User: The target is the transcription factor Pcc1 from Methanomicrobiales: MSSETSDVHEAVFRFMPDEPRLIYAAVLPELEDIGRSSASLSLDEDGCLTLSITGEDVPALRAALNTYLRLVMIAEEMQEVILP
The starting antibody Fv is: VH: QVQLVQSGGEVKKPGASVKVSCKASGYGFDILPISWVRQAPGQGLEWMGWIVILIGKSNYEQKFQGRVTMTTDTSTGTAYMELRSLTSDDTAVYYCARGLQVDGSPPIPGVLGVWGQGTTVTVSS VL: DIQLTQSPDSLAVSLGERATINCKSSQSLFHRIHKKNALAWYQQKPGQPPKLLIYWASTRASGVPDRFSGSGSGTDFTLTISSLQAEDVAVYYCQQALRYPLTFGGGTKVDIK

Structure prediction before any mutation:
């Protein structure tokens, strides 16, 4: 009936990268709801990023985790190349 | 308070290109996606793509792949949209718009909270 | 891609009467993390850019009068103007913000009867 509110396959990551604005700018537009999973990203005034991910089941959550954490890793590697 | 100020209107011939600028200012201007949306006379709204000023990363709607290039100048906070190989079907008002940021809430990049004034592009022979 | 269909195409309503605009999505707009529907409504007056009225299906943007309300969920959404004012003569668009490409409804022109 209201199973969407009872699906508890989620992960929340809080982290403080060296260049939080670059990570945020690179990752935010890549977050999409793709049916089996959802994600969101916020940046606070202290430079803390919060990445929230849900999946309808554990395999969906695991796939979303791999996708979005990989996006963060790529953005961090871009920091090392792009920034002076 | 975010502001988006666009370049002035242009008249072009078929086959030419047009480059429209959108100068962004205010908090978060460079890290949230700026969308380009066009509106042909008497018609609805058509999303063309987004660009993020800080990093120059962009994504284009499939219809415009190969004809559009979005770029940035981070030193001035300006986004650019260039549309090539113009036809009369490209006659429209071109808007830039930024995702919504509400204090105390996560931003909603796909909800277009701030709009530029629009740039009229007329393509005629 | 998510398609949005607005109805009616145009609407004439007497001053002070209720105007109702419908928007139907080809796919559910429910966002699992925010637990809200990613649908926005815009008002556009002649010669002006669109102005955001409603986001998350039912949340009024800052400065938008109380007579504007949004409702609906999943695939079916409604914008209601409870008591039409002269300044509400405009074209109204729905827009989904769940995934790219962003897509808009075809618009509904609201006039005074």
């Amino acid at each position: 009936m209201s199973s969407e509110t009872s699906d508890v396959h989620e992960a929340v990551f809080r982290f403080m990268p060296d260049e939080p604005r670059l990570i945020y700018a690179a990752v935010l537009p890549e977050l999409e709801d793709i049916g089996r999973s959802s994600a969101s990203l916020s940046l606070d005034e202290d430079g803390c990023l919060t990445l929230s991910i849900t999946g309808e089941d554990v395999p969906a959550l695991r796939a979303a985790l791999n996708t979005y954490l990989r996006l963060v890793m790529i953005a961090e590697e871009m920091q090392e190349v792009i920034l002076p | 308070q975010v502001q988006l100020v666009q370049s002035g209107g242009e008249v072009k011939k078929p086959g030419a290109s047009v480059k429209v600028s959108c100068k962004a200012s205010g908090y978060g201007f460079d890290i949230l996606p700026i969308s380009w949306v066009r509106q042909a006379p008497g018609q609805g709204l058509e999303w063309m793509g987004w660009i993020v000023i800080l990093i120059g990363k962009s994504n284009y709607e499939q219809k415009f792949q190969g004809r559009v290039t979005m770029t940035t100048d981070t030193s001035t906070g300006t986004a650019y949209m260039e549309l090539r190989s113009l036809t009369s079907d490209d006659t429209a008002v071109y808007y830039c718009a930024r995702g919504l940021q509400v204090d105390g809430s996560p931003p909603i990049p796909g909800v277009l909270g701030v709009w530029g004034q629009g740039t009229t592009v007329t393509v005629s022979s | 891609d998510i398609q949005l269909t607005q109805s009616p195409d145009s609407l004439a309503v007497s001053l002070g009467e209720r105007a109702t605009i419908n928007c139907k999505s080809s796919q559910s707009l429910f966002h699992r993390i925010h637990k809200k529907n990613a649908l926005a409504w815009y008002q556009q007056k002649p010669g002006q850019p669109p102005k955001l009225l409603i986001y998350w299906a039912s949340t009024r943007a800052s400065g938008v009068p109380d007579r504007f309300s949004g409702s609906g969920s999943g695939t079916d959404f409604t914008l209601t103007i409870s008591s039409l004012q002269a300044e509400d003569v405009a074209v109204y668009y729905c827009q989904q913000a769940l995934r790219y490409p962003l897509t808009f409804g075809g618009g509904t022109k609201v006039d005074i009867k």
Where do they meet?

Advisor: The heavy chain lies against the target's helical stretch from R21 to E30. The light chain reaches the loop at D33 and the strands around S38 and T54. Antibody residues carry H: or L:, numbered sequentially along each chain, while target residues have no prefix. All structures here are computed, so every outcome is a prediction rather than a measurement.

User: Following H:L32F, H:P107L and L:L98F, how does the design compare with the starting incumbent?

Advisor: It is predicted to bind far worse. H:L32 grazes Y24 and L28, H:P107 grazes Y24, and L:L98 rests against D33. The larger replacements may crowd these spots, but the variant has no reliable pose to confirm that.

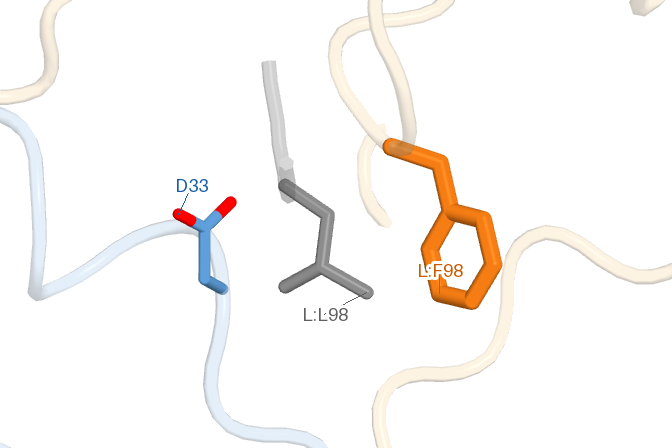
L:L98F beside target D33, with the old side chain gray, the new one orange and target residues blue. These views use one predicted model apiece and draw its polar contacts as dashes; only those that persist from model to model count as bonds in the text.

User: Would ordering H:K57R with L:I33V give me a better binder?

Advisor: Yes, a far better one by prediction, and it becomes the incumbent. H:R57 keeps the salt bridge to E30 but gives up lysine's packing there and its hydrogen bond to the A26 backbone. The smaller L:V33 still covers S38, A39, S40, S52 and I53, releasing T54. L:H31 now packs on S38 and hydrogen-bonds to the A39 backbone, while H:P107 settles against Y24. The loops may be seating more closely, though neither substitution can be credited separately.

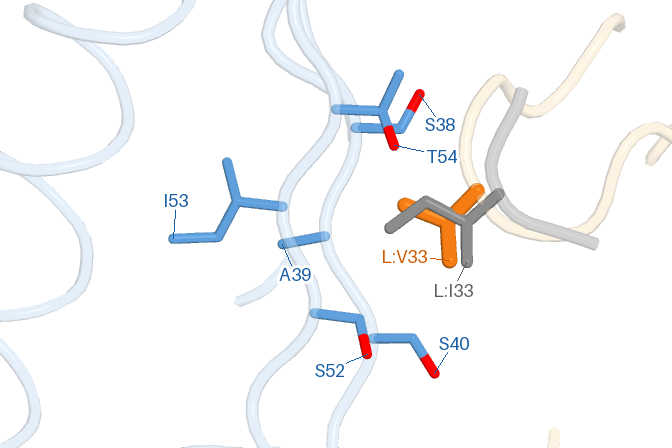
L:I33V against target S38, A39, S40, S52, I53 and T54.

User: Is H:I55L with L:Y100F a favourable change?

Advisor: No, it is modelled as strongly unfavourable. H:I55 in CDR-H2 covers A25 and A26, while L:Y100 in CDR-L3 packs on E32 and bonds to it through its backbone. Shifting a branch and removing a hydroxyl look mild, yet no dependable pose emerges, and the cause is unclear.

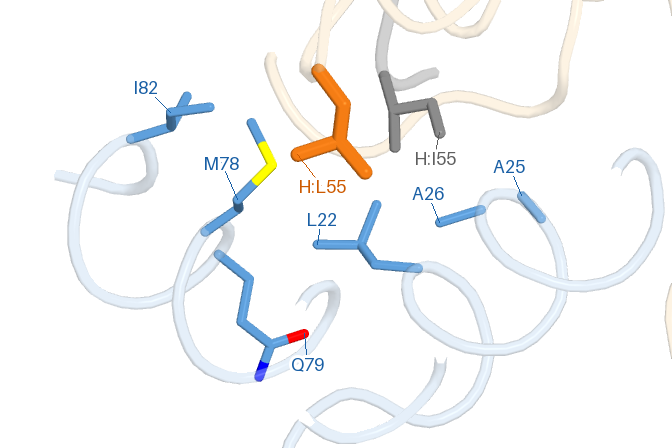
H:I55L near target L22, A25 and A26.

User: Is binding worse or better with H:V52R and H:P109D?

Advisor: Much worse in the prediction, with no trustworthy placement. In the incumbent, H:V52 touches P29 and H:P109 touches L28. Both are nonpolar contacts, where charged groups would probably shed water without compensation.

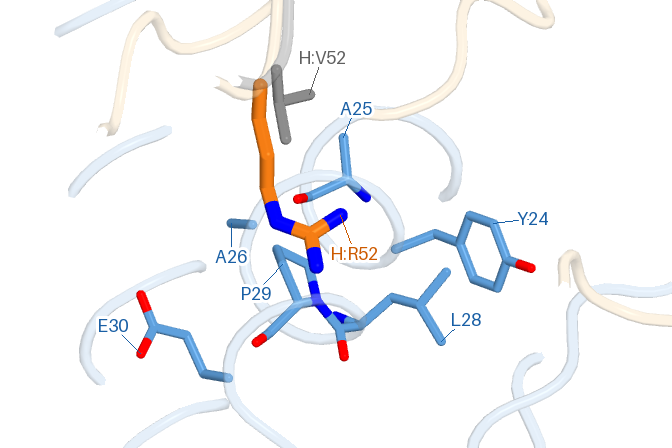
H:V52R near target A25, L28 and P29, overlaid on the incumbent's pose.

User: Does L:R32H with L:Y100L weaken or strengthen binding?

Advisor: It is expected to weaken it sharply. L:R32 in CDR-L1 lies along R36, S37, S38 and T54, bonds through its backbone to S38, and forms a salt bridge with E56. Histidine contacts only S37. L:L100 packs on E32 and D33 but loses the backbone bond. The heavy chain gains contacts at E32 and D33 and loses some at Y24, P29 and E30, suggesting that the whole interface shifts.

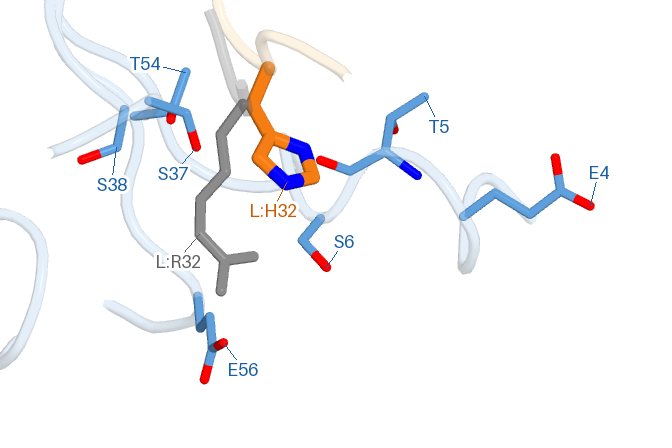
L:R32H near target S37, S38, T54 and E56.

User: Is the variant with H:D30Q, H:I31D and L:R32Y expected to keep, gain or lose binding?

Advisor: It is likely to lose a great deal, and its pose is unresolved. Glutamine lacks the charge that pairs H:D30 with R21. Aspartate replaces the hydrophobic H:I31 against R21, Y24 and A25, and tyrosine puts a bulky ring along the strand. Any of these could contribute.

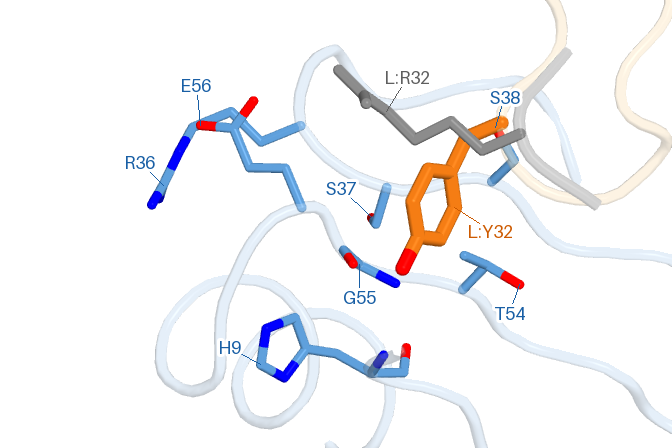
L:R32Y near target S37, S38, T54 and E56, overlaid on the incumbent's pose.

User: How does the design compare after H:D30N, H:I55V and H:R57N?

Advisor: Its predicted binding is far worse, with no convincing pose. The asparagines cannot reproduce the salt bridges to R21 and E30, and valine offers less surface to A25 and A26. Together they plausibly loosen the hold along the helix.

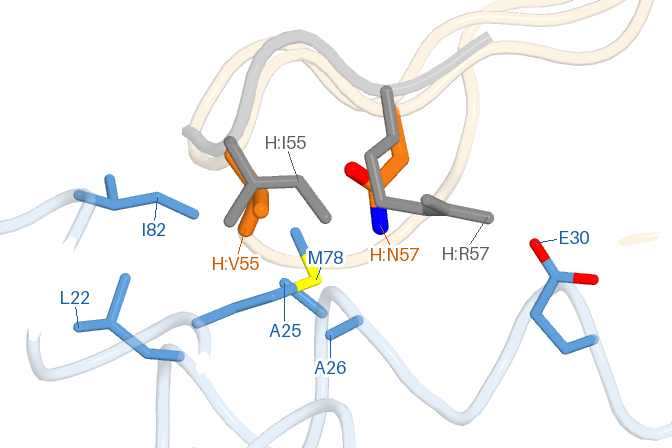
H:I55V and H:R57N near target A25, A26 and E30, overlaid on the incumbent's pose.

User: Would H:L32I with L:H31L give me a better binder?

Advisor: No, a much worse one, as modelled. H:I32 loses leucine's faint contact with Y24 and L28. L:L31 packs on D33 instead of S38, and its side chain cannot hydrogen-bond to the A39 backbone. L:R32 also loses its S37 packing and its backbone bond to S38. Although L:V33 picks up a bond to S38 and H:P106 reaches S42, CDR-L1 seems less well anchored.

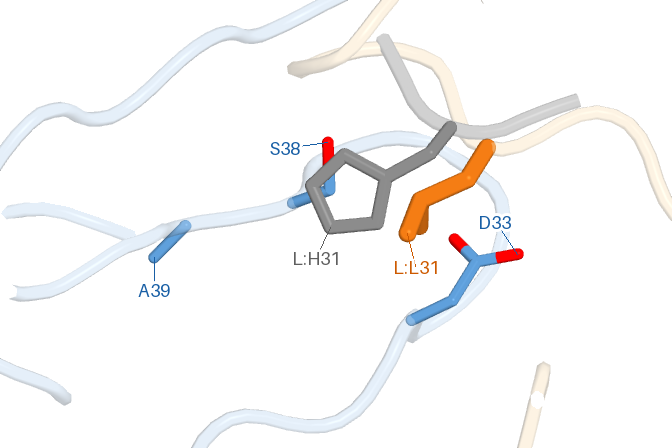
L:H31L near target D33, S38 and A39.

User: Could you say whether H:L54S with L:L98I is favourable?

Advisor: It is computed to be very unfavourable. H:L54 packs on R21 and L22, whereas the small, polar serine only brushes A25. L:I98 still touches D33, but L:H31 loses S38 and A39, and L:R32 loses S37. Reduced packing on both helix and strand probably outweighs new contacts with A26 and E56.

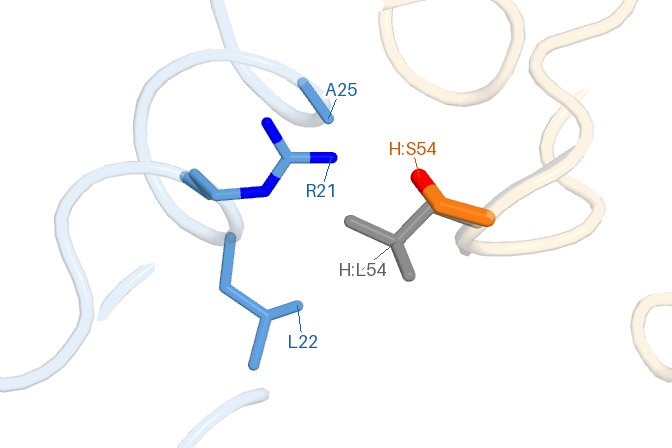
H:L54S near target R21, L22 and A25.

User: Is binding worse or better with H:I34L and L:Y100R?

Advisor: Better, by prediction, so this is the new incumbent. L:R100 keeps the backbone bond to E32 and adds salt bridges with E30 and E32, while H:W50 and H:R57 let go of E30. A positive charge between acidic residues is a plausible explanation. H:34 makes no lasting target contact with either side chain, but could matter indirectly.

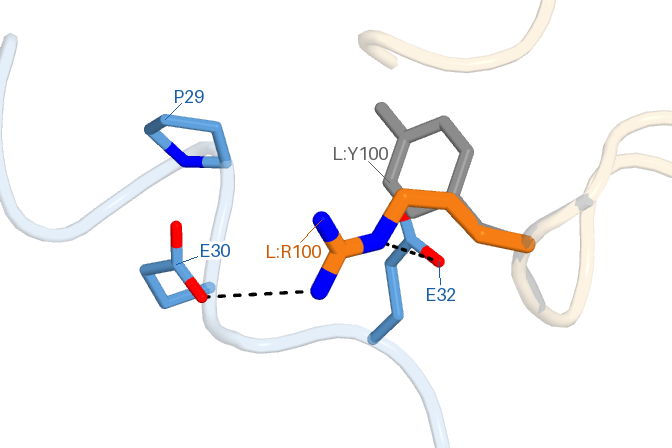
L:Y100R near target P29, E30 and E32.

User: Do H:L32Y, H:R57T and L:R100K weaken or strengthen binding?

Advisor: They weaken it greatly in the prediction, leaving the pose uncertain. H:L32 now packs on Y24, where tyrosine may be too large. H:R57 only skims A26 and M78, and lysine preserves the charge facing E30 and E32, so the contacts identify no clear culprit.

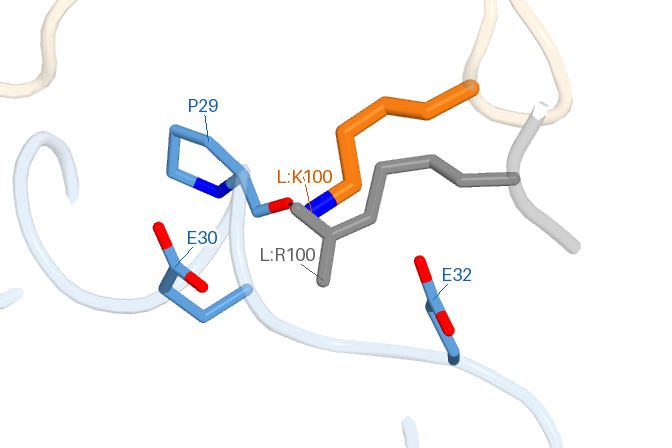
L:R100K near target P29, E30 and E32.

User: Should H:P107V, L:R32L and L:R100K keep, gain or lose binding?

Advisor: They are predicted to gain binding, and this round supplies the new incumbent. L:L32 retains the packing on S37, S38 and T54 and the backbone bond to S38, while giving up R36 and the E56 salt bridge. Fit along the strand may therefore matter more than charge. L:K100 keeps the E30 salt bridge and E32 backbone bond, and trades the E32 salt bridge for a hydrogen bond to the P29 backbone. Its presence here suggests that lysine alone does not explain the previous round. H:V107 loses proline's contacts with Y24 and L28, so the contacts only partly explain the gain.

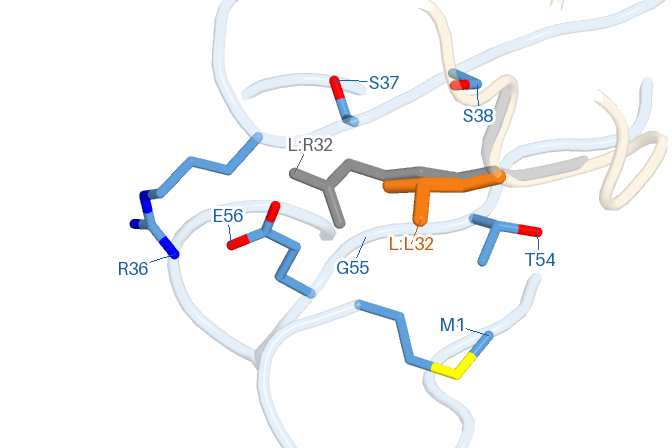
L:R32L near target S37, S38, T54 and E56.

User: Following H:I31W and H:N59W, how does the design compare with the incumbent?

Advisor: It is expected to bind far worse. H:W31 touches R21 and Y24 but misses A25, and H:L54 loses R21. H:N59 hydrogen-bonds to E30, whereas H:W59 finds no stable partner. The extra bulk appears to fit the helix poorly.

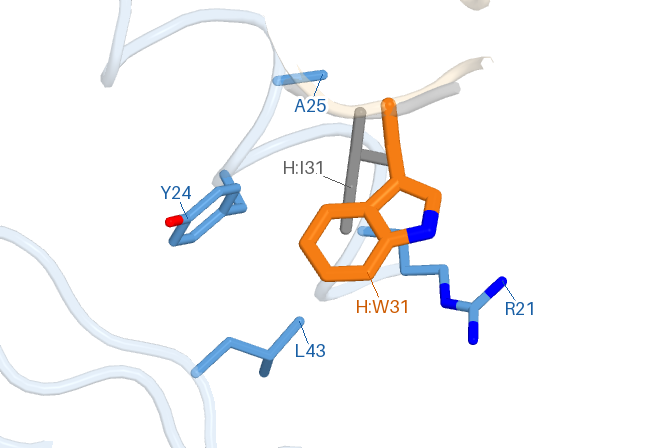
H:I31W near target R21, Y24 and A25.

User: Would ordering H:V52Q, H:S105I and L:K100L give me a better binder?

Advisor: No, the prediction is a far worse binder with no settled pose. Glutamine brings a polar group to where H:V52 packs on A25 and P29, and leucine removes the charge L:K100 offers E30. Both are plausible costs. H:S105 has no regular target contact, so its role is unclear.

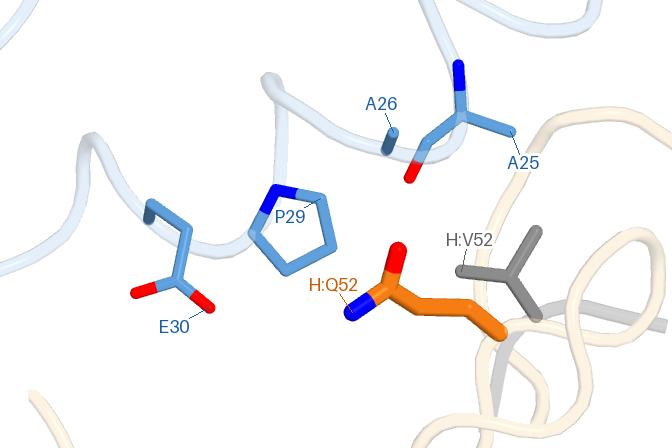
H:V52Q near target A25, A26, P29 and E30.

User: Is H:I31Y with H:W50Y favourable?

Advisor: No, it is modelled as unfavourable. H:Y31 keeps Y24 but loses R21 and A25. H:Y50 packs on P29 as tryptophan does, yet H:V52 loses P29 and H:N59 loses its bond to E30. Again, a ring at H:31 covers less of the helix than isoleucine, though either substitution could be responsible.

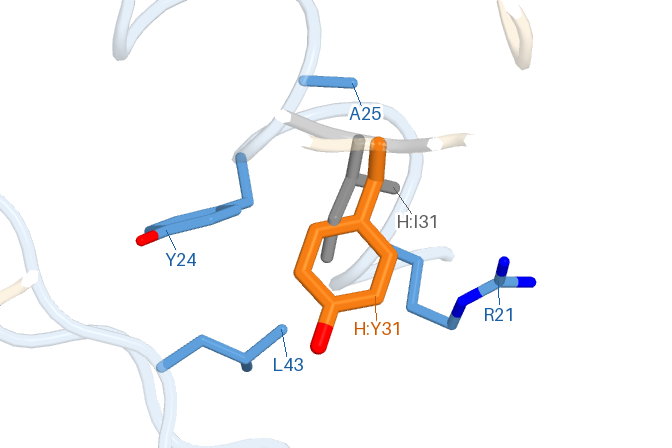
H:I31Y near target R21, Y24 and A25.

User: Is binding worse or better with L:L32D and L:V33Y?

Advisor: Far worse by prediction, and the variant cannot be placed reliably. L:L32 and L:V33 together cover the strand surface around S38, S40 and T54. Aspartate could be repelled by nearby E56, and tyrosine may not fit valine's space.

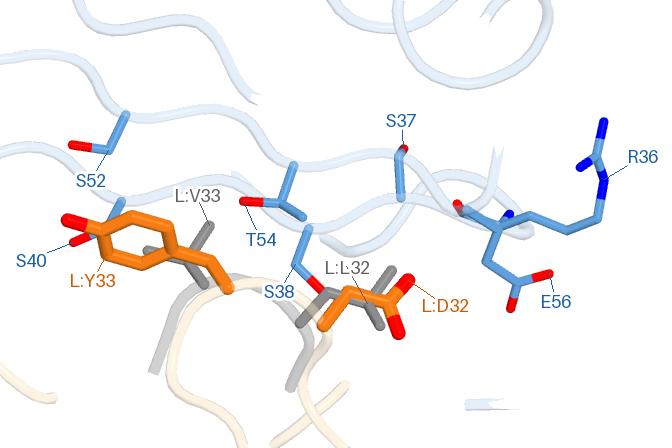
L:L32D and L:V33Y near target S38, S40, T54 and E56, overlaid on the incumbent's pose.

User: Does H:I31Q with H:N59Q weaken or strengthen binding?

Advisor: It weakens predicted binding. H:Q31 retains R21 and Y24 but, like the aromatic replacements, misses A25. H:Q59 still hydrogen-bonds to E30, while L:K100 loses its salt bridge there. The longer amide may disturb how these residues share E30.

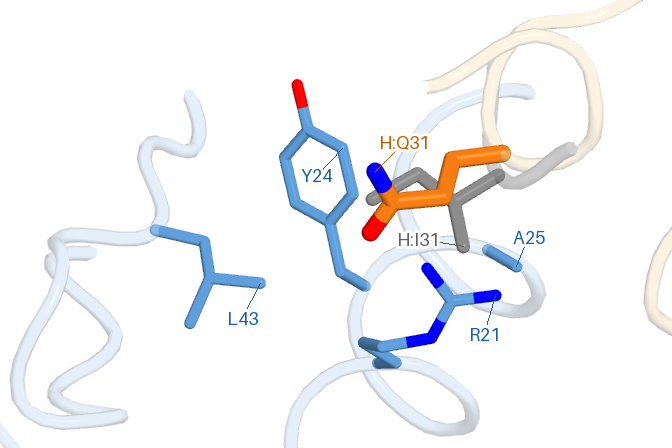
H:I31Q near target R21, Y24 and A25.

User: Are L:H31F, L:L32S and L:K100Y expected to keep, gain or lose binding?

Advisor: They are likely to lose binding. L:F31 packs on D33 and S38 but lacks the A39 hydrogen bond. L:S32 bonds to T54 and gives up leucine's packing, while the backbone bond to S38 passes to L:V33. L:Y100 only packs on E32, losing lysine's polar contacts. Contacts from H:V52 to P29, H:N59 to E30 and L:V33 to I53 also disappear, so the cost is probably spread out.

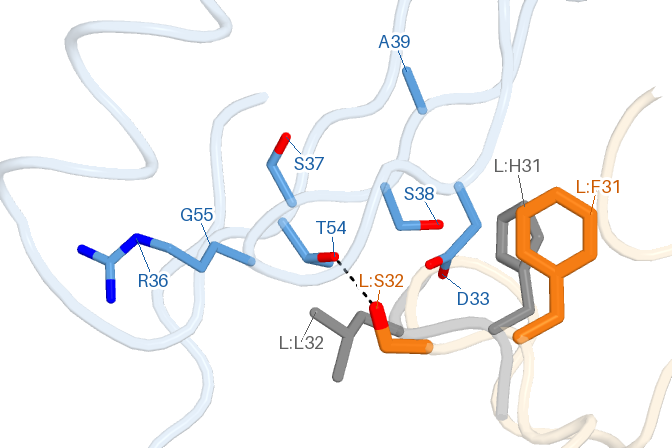
L:L32S and L:H31F near target D33, S37, S38, A39 and T54.

User: Which design is best overall?

Advisor: The incumbent from round twelve, which has a confidently modelled interface and is predicted to bind far better than the start. It carries H:I34L, H:K57R, H:P107V, L:R32L, L:I33V and L:Y100K.

Its sequence is: VH: QVQLVQSGGEVKKPGASVKVSCKASGYGFDILPLSWVRQAPGQGLEWMGWIVILIGRSNYEQKFQGRVTMTTDTSTGTAYMELRSLTSDDTAVYYCARGLQVDGSPVIPGVLGVWGQGTTVTVSS VL: DIQLTQSPDSLAVSLGERATINCKSSQSLFHLVHKKNALAWYQQKPGQPPKLLIYWASTRASGVPDRFSGSGSGTDFTLTISSLQAEDVAVYYCQQALRKPLTFGGGTKVDIK

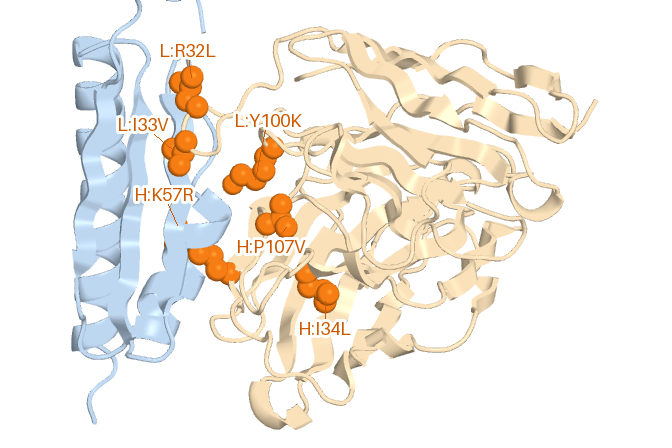
The final complex, with the target pale blue, the binder pale orange and side chains that differ from the start as orange spheres.

User: What does this target want from a binder?

Advisor: Every round combines substitutions, so preferences at single positions are inferences. On the helix, the predictions favor aliphatic side chains: H:I31 against R21, Y24 and A25, H:L32 against Y24, and H:V52, H:L54 and H:I55 along the stretch from R21 to P29. H:P33, H:W50 and H:P109 complete the nonpolar cover of L28 and P29.

Around that patch they favor complementary charges, with H:D30 facing R21, H:R57 and L:K100 facing E30, and L:R99 facing D33. The short amide of H:N59 also bonds to E30.

On the strands they favor L:H31 for its hydrogen bond to A39, with leucine at L:32 and valine at L:33 for close packing. L:H34 meets S40, and L:K35 pairs with E10, though neither is varied here.

The predictions argue against aromatic bulk at H:31, H:32 and L:33, polar or charged groups at H:31, H:52 and H:54, small polar or acidic side chains at L:32, and removing the positive charges near E30.